Antibody Fv variants against a Curtobacterium DUF3846 domain-containing protein

Target sequence: MNARESTLQGTREQIGCRLVDVVRLDGRIDAWIDDEGMYAGERNDLATVAAVALGRSRAASPLFGTVLFLTYDEAGDTRSLSPDQYKAVLAAFEHARAALDRAEALTAVFRQQ

Starting Fv: VH: QVQLQESGPGLVKPSETLSLTCTVSGISVSSFIGHWVRQAPGKGLEWLGVITAKGKTVYNTPFTSRLTISVDTSKNQFSLKLSSVTAADTAVYYCARLRGKALDHWGQGTLVTVSS VL: EIVLTQSPDFQSVTPKEKVTITCRASQSVFDLLHWYQQKPDQSPKLLIKHASQLLSGIPSRFSGSGSGTDFTLTINSLEAEDAATYYCQQAYVPQHTFGQGTKLEIK

Predicted complex (target, then binder):
Amino acid sequence: MNARESTLQGTREQIGCRLVDVVRLDGRIDAWIDDEGMYAGERNDLATVAAVALGRSRAASPLFGTVLFLTYDEAGDTRSLSPDQYKAVLAAFEHARAALDRAEALTAVFRQQ
Amino acid sequence: QVQLQESGPGLVKPSETLSLTCTVSGISVSSFIGHWVRQAPGKGLEWLGVITAKGKTVYNTPFTSRLTISVDTSKNQFSLKLSSVTAADTAVYYCARLRGKALDHWGQGTLVTVSS
Amino acid sequence: EIVLTQSPDFQSVTPKEKVTITCRASQSVFDLLHWYQQKPDQSPKLLIKHASQLLSGIPSRFSGSGSGTDFTLTINSLEAEDAATYYCQQAYVPQHTFGQGTKLEIK
């Protein structure tokens, strides 16, 4: 098994699926997802909002299931995030959590009215 | 290159079961998201259901009690069975592959006529 | 259930004209709206995925736009070979649906 094939198998195992898809984000960051996620997985609002913060279009559909964030080298081989990329993803998730918390609070206020 | 071919009986009697097979080549059915779509003569496309690579099925609501989609990995095929058919089930039946949420490969279609 | 309503149902058109076909969804499908072409006695063929992404090998006179509930397929300078029925499809929920179709004929 070459390095690319073993990385792909590792990605499948971490997501828990056989068929993966790749969503390209800013800063050479890729979001790897289960290509079948809409049929069996739950919507991942946190990762969806984080992906938008990382450059995904707001018109793009929600992400489902486990989302794995990776990068790639000059040869196109998948690699773990650099420290700076990791910090960018963490910041995107912190932003996403805050945005979702605000949206949940607004919904609760309206239901009390 | 992915290719799909439908096969099965072209004539089915009312109240019996319609049974079709999609033979897949160029890719393993275990790495395949398979859909069934039909089209009554002179009418539009009607989505029937999906079977995922993991074997999960989702059916269009009107068909949940009559439709079964299954996979045979040893033959690289997936299949459709529609029970209790009537004349309203007369249609061209297509199998198709979903990739990136779109149906990018379709079979040639096979006409199934429900008639006594 | 997400209903897709296409307009018009039928249009007779002159070659080289611009043709616009619309698809309206009963609720937001984001960009998960696809367009298919079906010529007489043929299988459907994917033209455009995710509202606006033209498939390789499809002529550049075809384009798509929209998101949410309102989508448009445009054929810029229609050719005789474009006579077909066009369907939109949403893939936002597992129970996919097609629009009723728009048939284009050449005058």
């Amino acid at each position: 098994m070459n390095a690319r094939e073993s990385t792909l198998q590792g990605t499948r195992e971490q997501i828990g699926c056989r068929l993966v898809d790749v969503v390209r984000l800013d800063g050479r960051i890729d979001a790897w997802i289960d290509d079948e996620g809409m049929y069996a997985g739950e919507r991942n609002d946190l990762a969806t909002v984080a992906a938008v913060a990382l450059g995904r279009s707001r018109a793009a559909s929600p992400l489902f299931g486990t989302v794995l964030f990776l990068t790639y080298d000059e040869a196109g081989d998948t690699r773990s995030l650099s420290p700076d990329q990791y910090k960018a993803v963490l910041a995107a998730f912190e932003h996403a959590r805050a945005a979702l918390d605000r949206a949940e609070a607004l919904t609760a206020v309206f239901r009390q009215q | 290159q992915v290719q799909l071919q439908e096969s099965g009986p072209g004539l089915v009697k009312p109240s019996e079961t319609l049974s079709l097979t999609c033979t897949v080549s160029g890719i393993s059915v275990s790495s395949f998201i398979g859909h069934w779509v039909r089209q009554a003569p002179g009418k539009g496309l009607e989505w029937l259901g999906v079977i995922t690579a993991k074997g999960k099925t989702v059916y269009n609501t009107p068909f949940t009690s009559r439709l079964t989609i299954s996979v045979d990995t040893s033959k690289n095929q997936f299949s459709l069975k529609l029970s209790s058919v009537t004349a309203a089930d007369t249609a061209v039946y297509y199998c198709a592959r979903l990739r990136g949420k779109a149906l990018d490969h379709w079979g040639q279609g096979t006409l199934v006529t429900v008639s006594s | 259930e997400i209903v897709l309503t296409q307009s018009p149902d039928f249009q007779s058109v002159t070659p080289k004209e611009k043709v616009t076909i619309t698809c309206r969804a009963s609720q937001s499908v984001f960009d998960l709206l696809h367009w298919y072409q079906q010529k007489p006695d043929q299988s459907p063929k994917l033209l455009i995925k995710h509202a606006s992404q033209l498939l390789s090998g499809i002529p550049s006179r075809f384009s798509g736009s929209g998101s949410g509930t309102d989508f448009t397929l445009t054929i810029n300078s229609l050719e005789a070979e474009d006579a077909a029925t066009y369907y939109c499809q949403q893939a936002y929920v597992p129970q996919h649906t097609f629009g009723q179709g728009t048939k284009l004929e050449i005058k």

The site is mostly loops, with some strand and a helical stretch at target Met38 to Ala40. The heavy chain covers target Gly16 to Asp21, Asp35 and Glu36, the light chain covers target Ala59 to Pro62, and both meet at target Tyr39. Binder residues are marked heavy or light, and numbering runs sequentially along each chain. All structures here are computed models, and all outcomes are predictions rather than measurements.

With light Tyr92Val in place, predicted binding is about the same as for the starting Fv. The CDR-L3 tyrosine rests against target Pro62, while valine only grazes target Met38, and light Asp31 loses its hydrogen bond to the target Ser61 backbone. These contacts appear to matter little, and the start remains the working design.

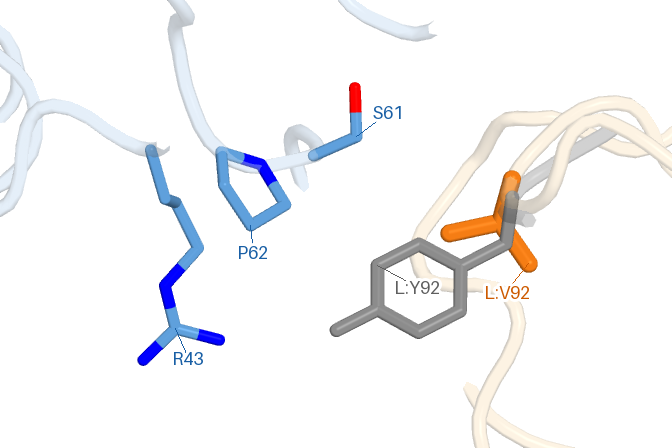
Light Tyr92Val beside target Arg43, Ser61 and Pro62, with the old side chain gray, the new one orange and target residues blue. Throughout, dashed lines are the polar contacts of just the one model drawn; the discussion ignores those that don't recur across predictions.

Once heavy Ile33Lys and heavy Gly100Tyr are made together, binding is expected to decrease. In the working design, heavy Ile33 lies against target Leu19 and Glu36, and heavy Gly100 skims target Asp21 and Asp35. The candidate cannot be placed reliably, so its contacts are unknown. A charge beside target Leu19 may be unwelcome, but neither swap is tested alone.

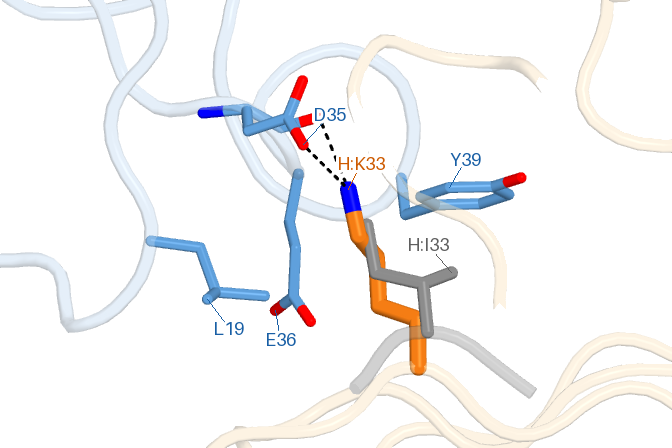
Heavy Ile33Lys with target Leu19, Asp35, Glu36 and Tyr39.

As I read the prediction, heavy Thr52Asp is a loss for binding. This CDR-H2 threonine sits against target Glu36 and Tyr39. Aspartate would put one acid beside another, so repulsion is plausible, though the modelled pose is too uncertain to show it.

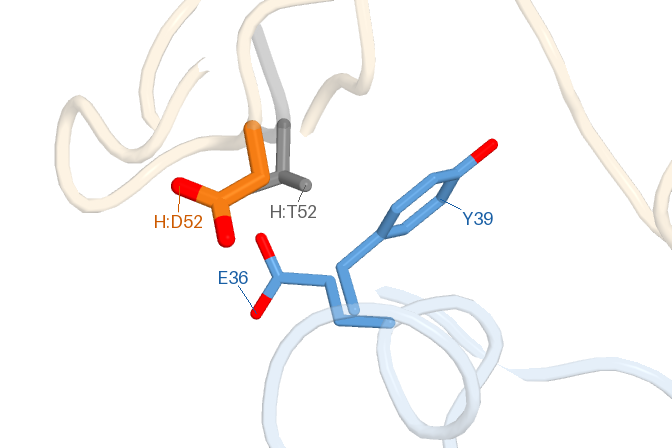
Heavy Thr52Asp with target Glu36 and Tyr39.

With light Asp31Trp in place, modelled binding is weaker than for the working design. The CDR-L1 aspartate fits against target Ala59 and Ala60, makes a backbone-to-backbone hydrogen bond with the former, and also bonds to the target Ser61 backbone. Tryptophan yields no dependable pose. Its large ring probably suits this close, polar approach poorly.

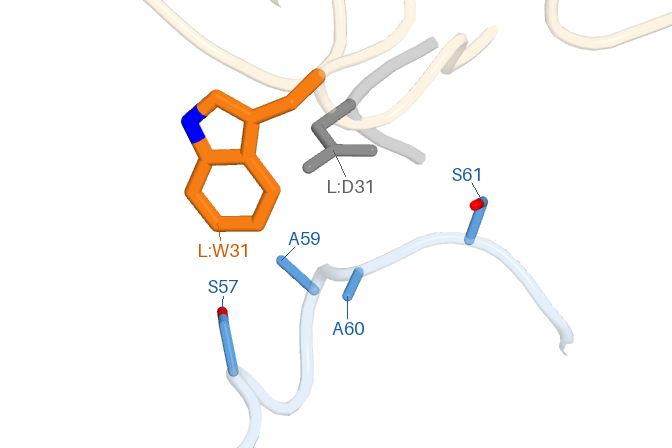
Light Asp31Trp with target Ser57, Ala59, Ala60 and Ser61.

Once heavy Gly100His and light Phe30Tyr are combined, binding is expected to increase greatly. Where glycine offered almost nothing, the CDR-H3 histidine lies against target Asp21 and hydrogen-bonds to it, while its backbone bonds to target Asp35. Heavy Ala53 also gains contact with target Arg18. Light Tyr30 covers target Ala59 to Pro62 just as phenylalanine did. A polar ring meeting an acidic patch is the likelier explanation, but the gain belongs to the pair, and both swaps enter the working design.

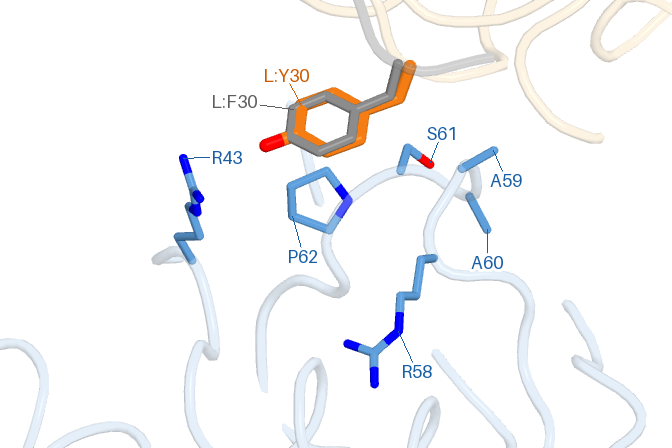
Light Phe30Tyr with target Arg43 and Arg58 to Pro62.

To my eye, heavy Val58Ile is a gain for predicted binding. Valine at this CDR-H2 position scarcely reaches target Tyr39, whereas isoleucine settles against it. The hydrogen bond from heavy His35 to that tyrosine, seen in the starting Fv, also returns. The extra carbon seems to fill space beside the ring, and the swap is carried forward.

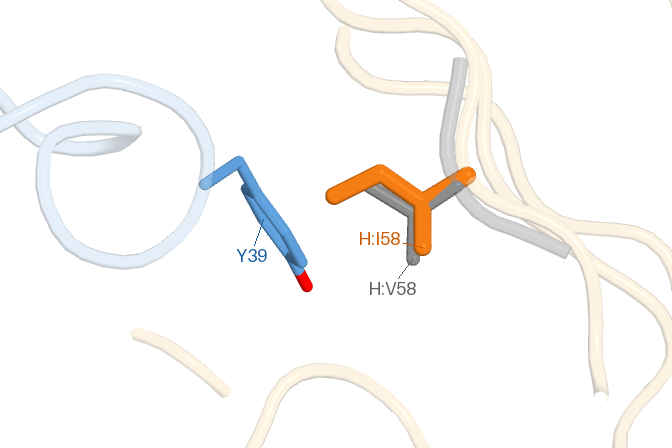
Heavy Val58Ile with target Tyr39.

With heavy Thr52Glu in place, predicted binding is far weaker than for the working design. Glutamate still touches target Glu36 and Tyr39, but brings its negative charge close to that of Glu36. Heavy Ser30 loses a backbone hydrogen bond to target Arg18, while heavy Ala53 picks up target Leu19. Repulsion is a reasonable reading for both acids tried here, and threonine stays.

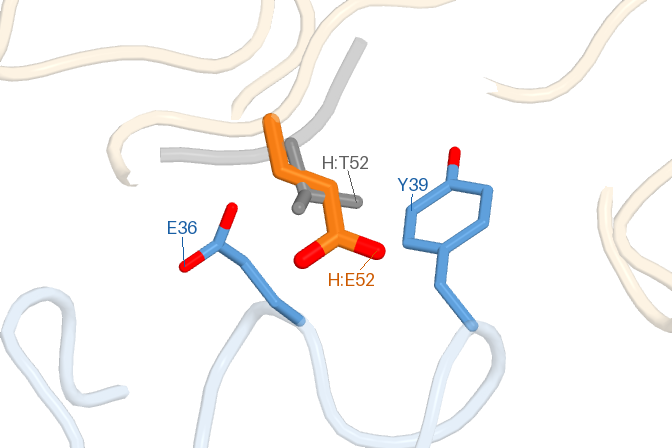
Heavy Thr52Glu with target Glu36 and Tyr39.

Once heavy Leu98Glu is introduced, binding is expected to rise above that of the working design. Leucine in CDR-H3 only brushes target Tyr39, while glutamate both presses against it and hydrogen-bonds to it. Heavy His35 gives up its own bond to that tyrosine, and light His96 loses contact with target Met38. A carboxylate is a good partner for a tyrosine hydroxyl, which may outweigh those losses. The swap is kept.

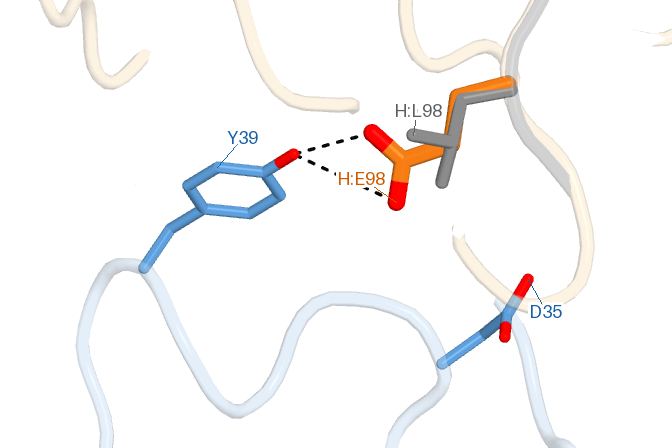
Heavy Leu98Glu with target Asp35 and Tyr39.

The way I see it, light Pro94Ser is a non-event for predicted binding. Proline in CDR-L3 touches target Met38 and Tyr39, and serine keeps only the tyrosine contact. The methionine contact looks dispensable, but nothing is gained, so proline stays.

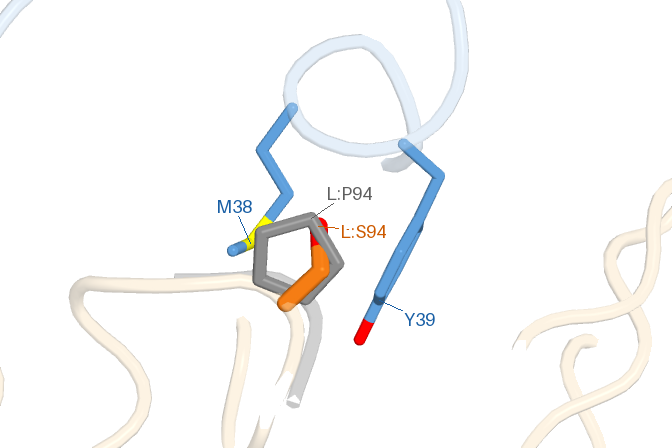
Light Pro94Ser with target Met38 and Tyr39.

With light Tyr92Arg in place, computed binding roughly matches the working design. Like valine, arginine leaves target Pro62 and just grazes target Met38. Heavy Lys101 loses its packing with target Met38, as does light Asp31 with target Ala59 and Ala60, while heavy Arg99 gains target Leu19. The position appears tolerant, and tyrosine is retained.

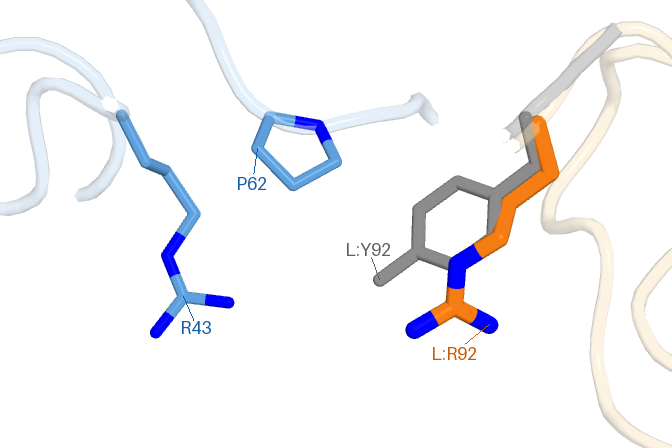
Light Tyr92Arg with target Arg43 and Pro62.

Once heavy His100Tyr is made, binding is expected to stay level. Tyrosine lacks histidine's hydrogen bond to target Asp21 but still lies against it and keeps the backbone bond to target Asp35. Heavy Arg99 adds contact with target Leu19. Filling this space may count for more than the side-chain bond. Histidine stays, and the result casts suspicion on heavy Ile33Lys in the earlier pair, although the background differs.

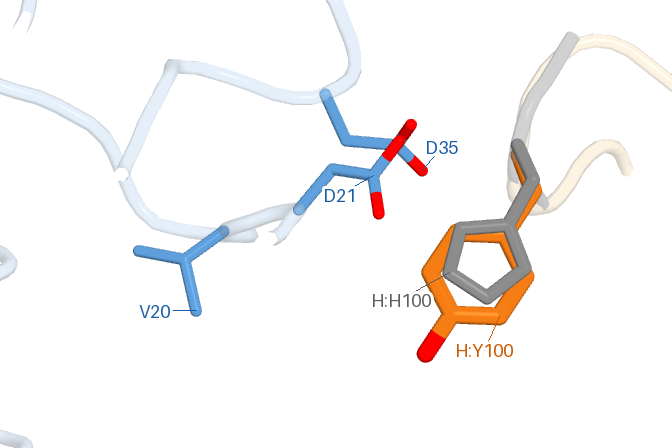
Heavy His100Tyr with target Val20, Asp21 and Asp35.

As I read it, heavy Arg99Lys with light Tyr30Phe makes no real difference to predicted binding. The arginine forms a salt bridge with target Asp35 and bonds to the target Val20 backbone, whereas lysine hardly reaches the aspartate. A new hydrogen bond from heavy His100 to target Asp35 may compensate. Heavy Ala53 gains target Leu19, and heavy Lys56 loses target Ala40. Either ring at light 30 covers the same loop, suggesting that the hydroxyl adds little. Neither swap is adopted.

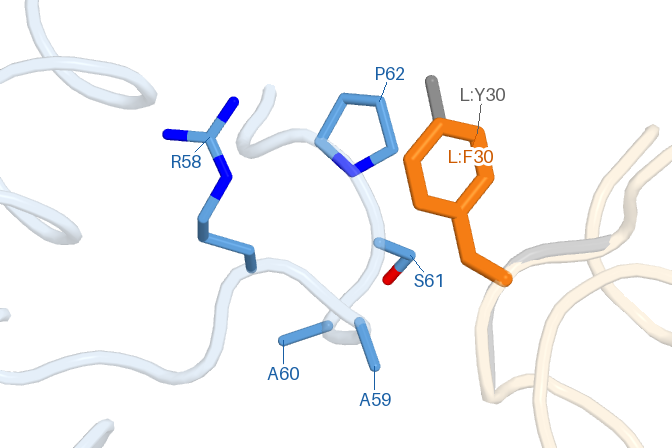
Light Tyr30Phe with target Arg58 to Pro62.

With heavy Glu98Met in place, predicted binding is about the same as for the working design. Methionine stays against target Tyr39 without the hydrogen bond, light His96 regains target Met38, and heavy Lys56 loses target Ala40. Glutamate's advantage over leucine may therefore owe more to the reach of an unbranched side chain than to charge. Glutamate remains.

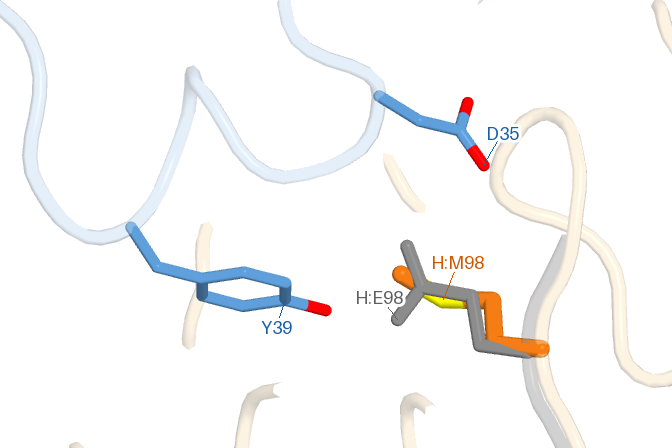
Heavy Glu98Met with target Asp35 and Tyr39.

Once heavy Thr52Val is introduced, binding is expected to fall sharply. Valine keeps the contact with target Tyr39 but loses target Glu36. Its neighbours loosen too: heavy Ala53 leaves target Arg18, heavy Lys54 loses its backbone bond to target Glu36, and heavy Lys56 leaves target Ala40. Valine is neutral and nearly threonine's shape, so repulsion cannot explain every loss at this position. I infer that the threonine hydroxyl helps seat CDR-H2, and the working design keeps it.

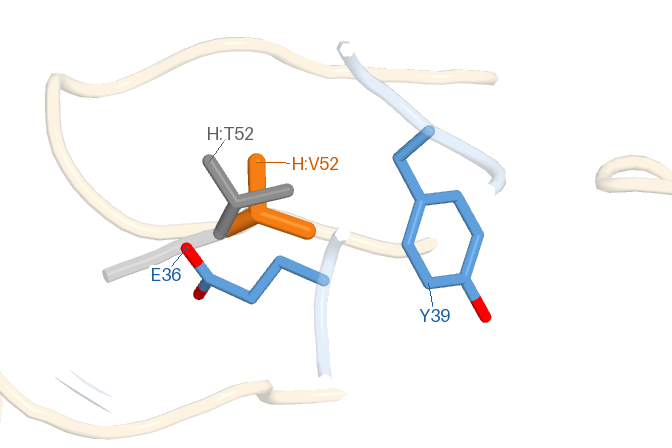
Heavy Thr52Val with target Glu36 and Tyr39.

In my view, heavy Ile33Arg with heavy His35Trp is a loss for modelled binding. In CDR-H1, arginine trades isoleucine's contact with target Leu19 for salt bridges to target Asp35 and Glu36, a bond to the Asp35 backbone and contact with target Tyr39. Tryptophan finds no steady partner, where histidine lightly touched that tyrosine. Nearby contacts shift both ways, including those to target Arg18. The contacts do not readily explain the loss. Burying charge or accommodating tryptophan could be costly, and the candidate is set aside.

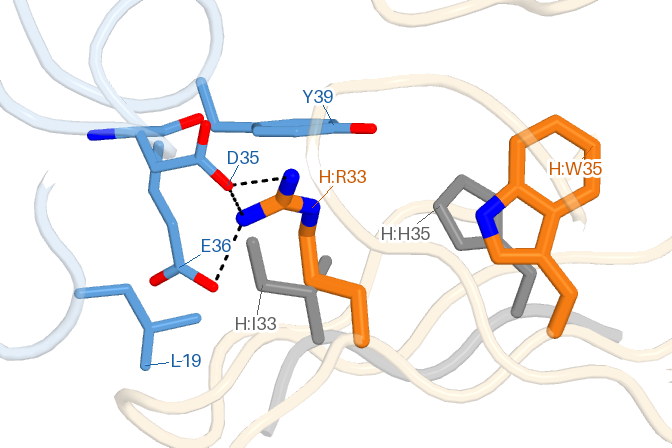
Heavy Ile33Arg and His35Trp with target Leu19, Asp35, Glu36 and Tyr39.

The best design overall carries heavy Val58Ile, Leu98Glu and Gly100His with light Phe30Tyr. It is predicted to bind far better than the start, and its interface is modelled with confidence.

Its sequence: VH: QVQLQESGPGLVKPSETLSLTCTVSGISVSSFIGHWVRQAPGKGLEWLGVITAKGKTIYNTPFTSRLTISVDTSKNQFSLKLSSVTAADTAVYYCARERHKALDHWGQGTLVTVSS VL: EIVLTQSPDFQSVTPKEKVTITCRASQSVYDLLHWYQQKPDQSPKLLIKHASQLLSGIPSRFSGSGSGTDFTLTINSLEAEDAATYYCQQAYVPQHTFGQGTKLEIK

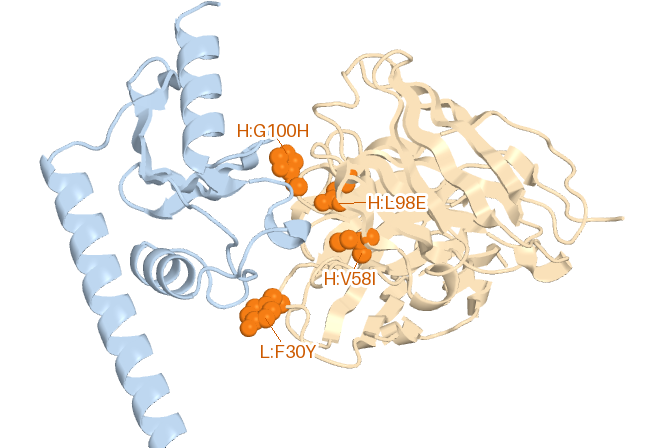
The whole final complex, with the target pale blue, the binder pale orange and side chains that differ from the start as orange spheres.

The predictions favor a binder that encloses target Tyr39, with isoleucine at heavy 58 and a long, flexible glutamate or methionine at heavy 98, alongside heavy Val50 and light His96. They favor threonine at heavy 52, beside target Glu36. Histidine or tyrosine at heavy 100 appears to suit target Asp21 and Asp35, though that gain is never isolated. Along target Ala59 to Pro62, the favored designs keep aspartate at light 31 and an aromatic ring at light 30. Light 92 and 94 accept the swaps tried, and heavy 99 seems to accept lysine.

The predictions argue against acids or valine at heavy 52 and tryptophan at light 31. Less certainly, since these come only in pairs, they also argue against replacing heavy Ile33 with a positive residue or placing tryptophan at heavy 35.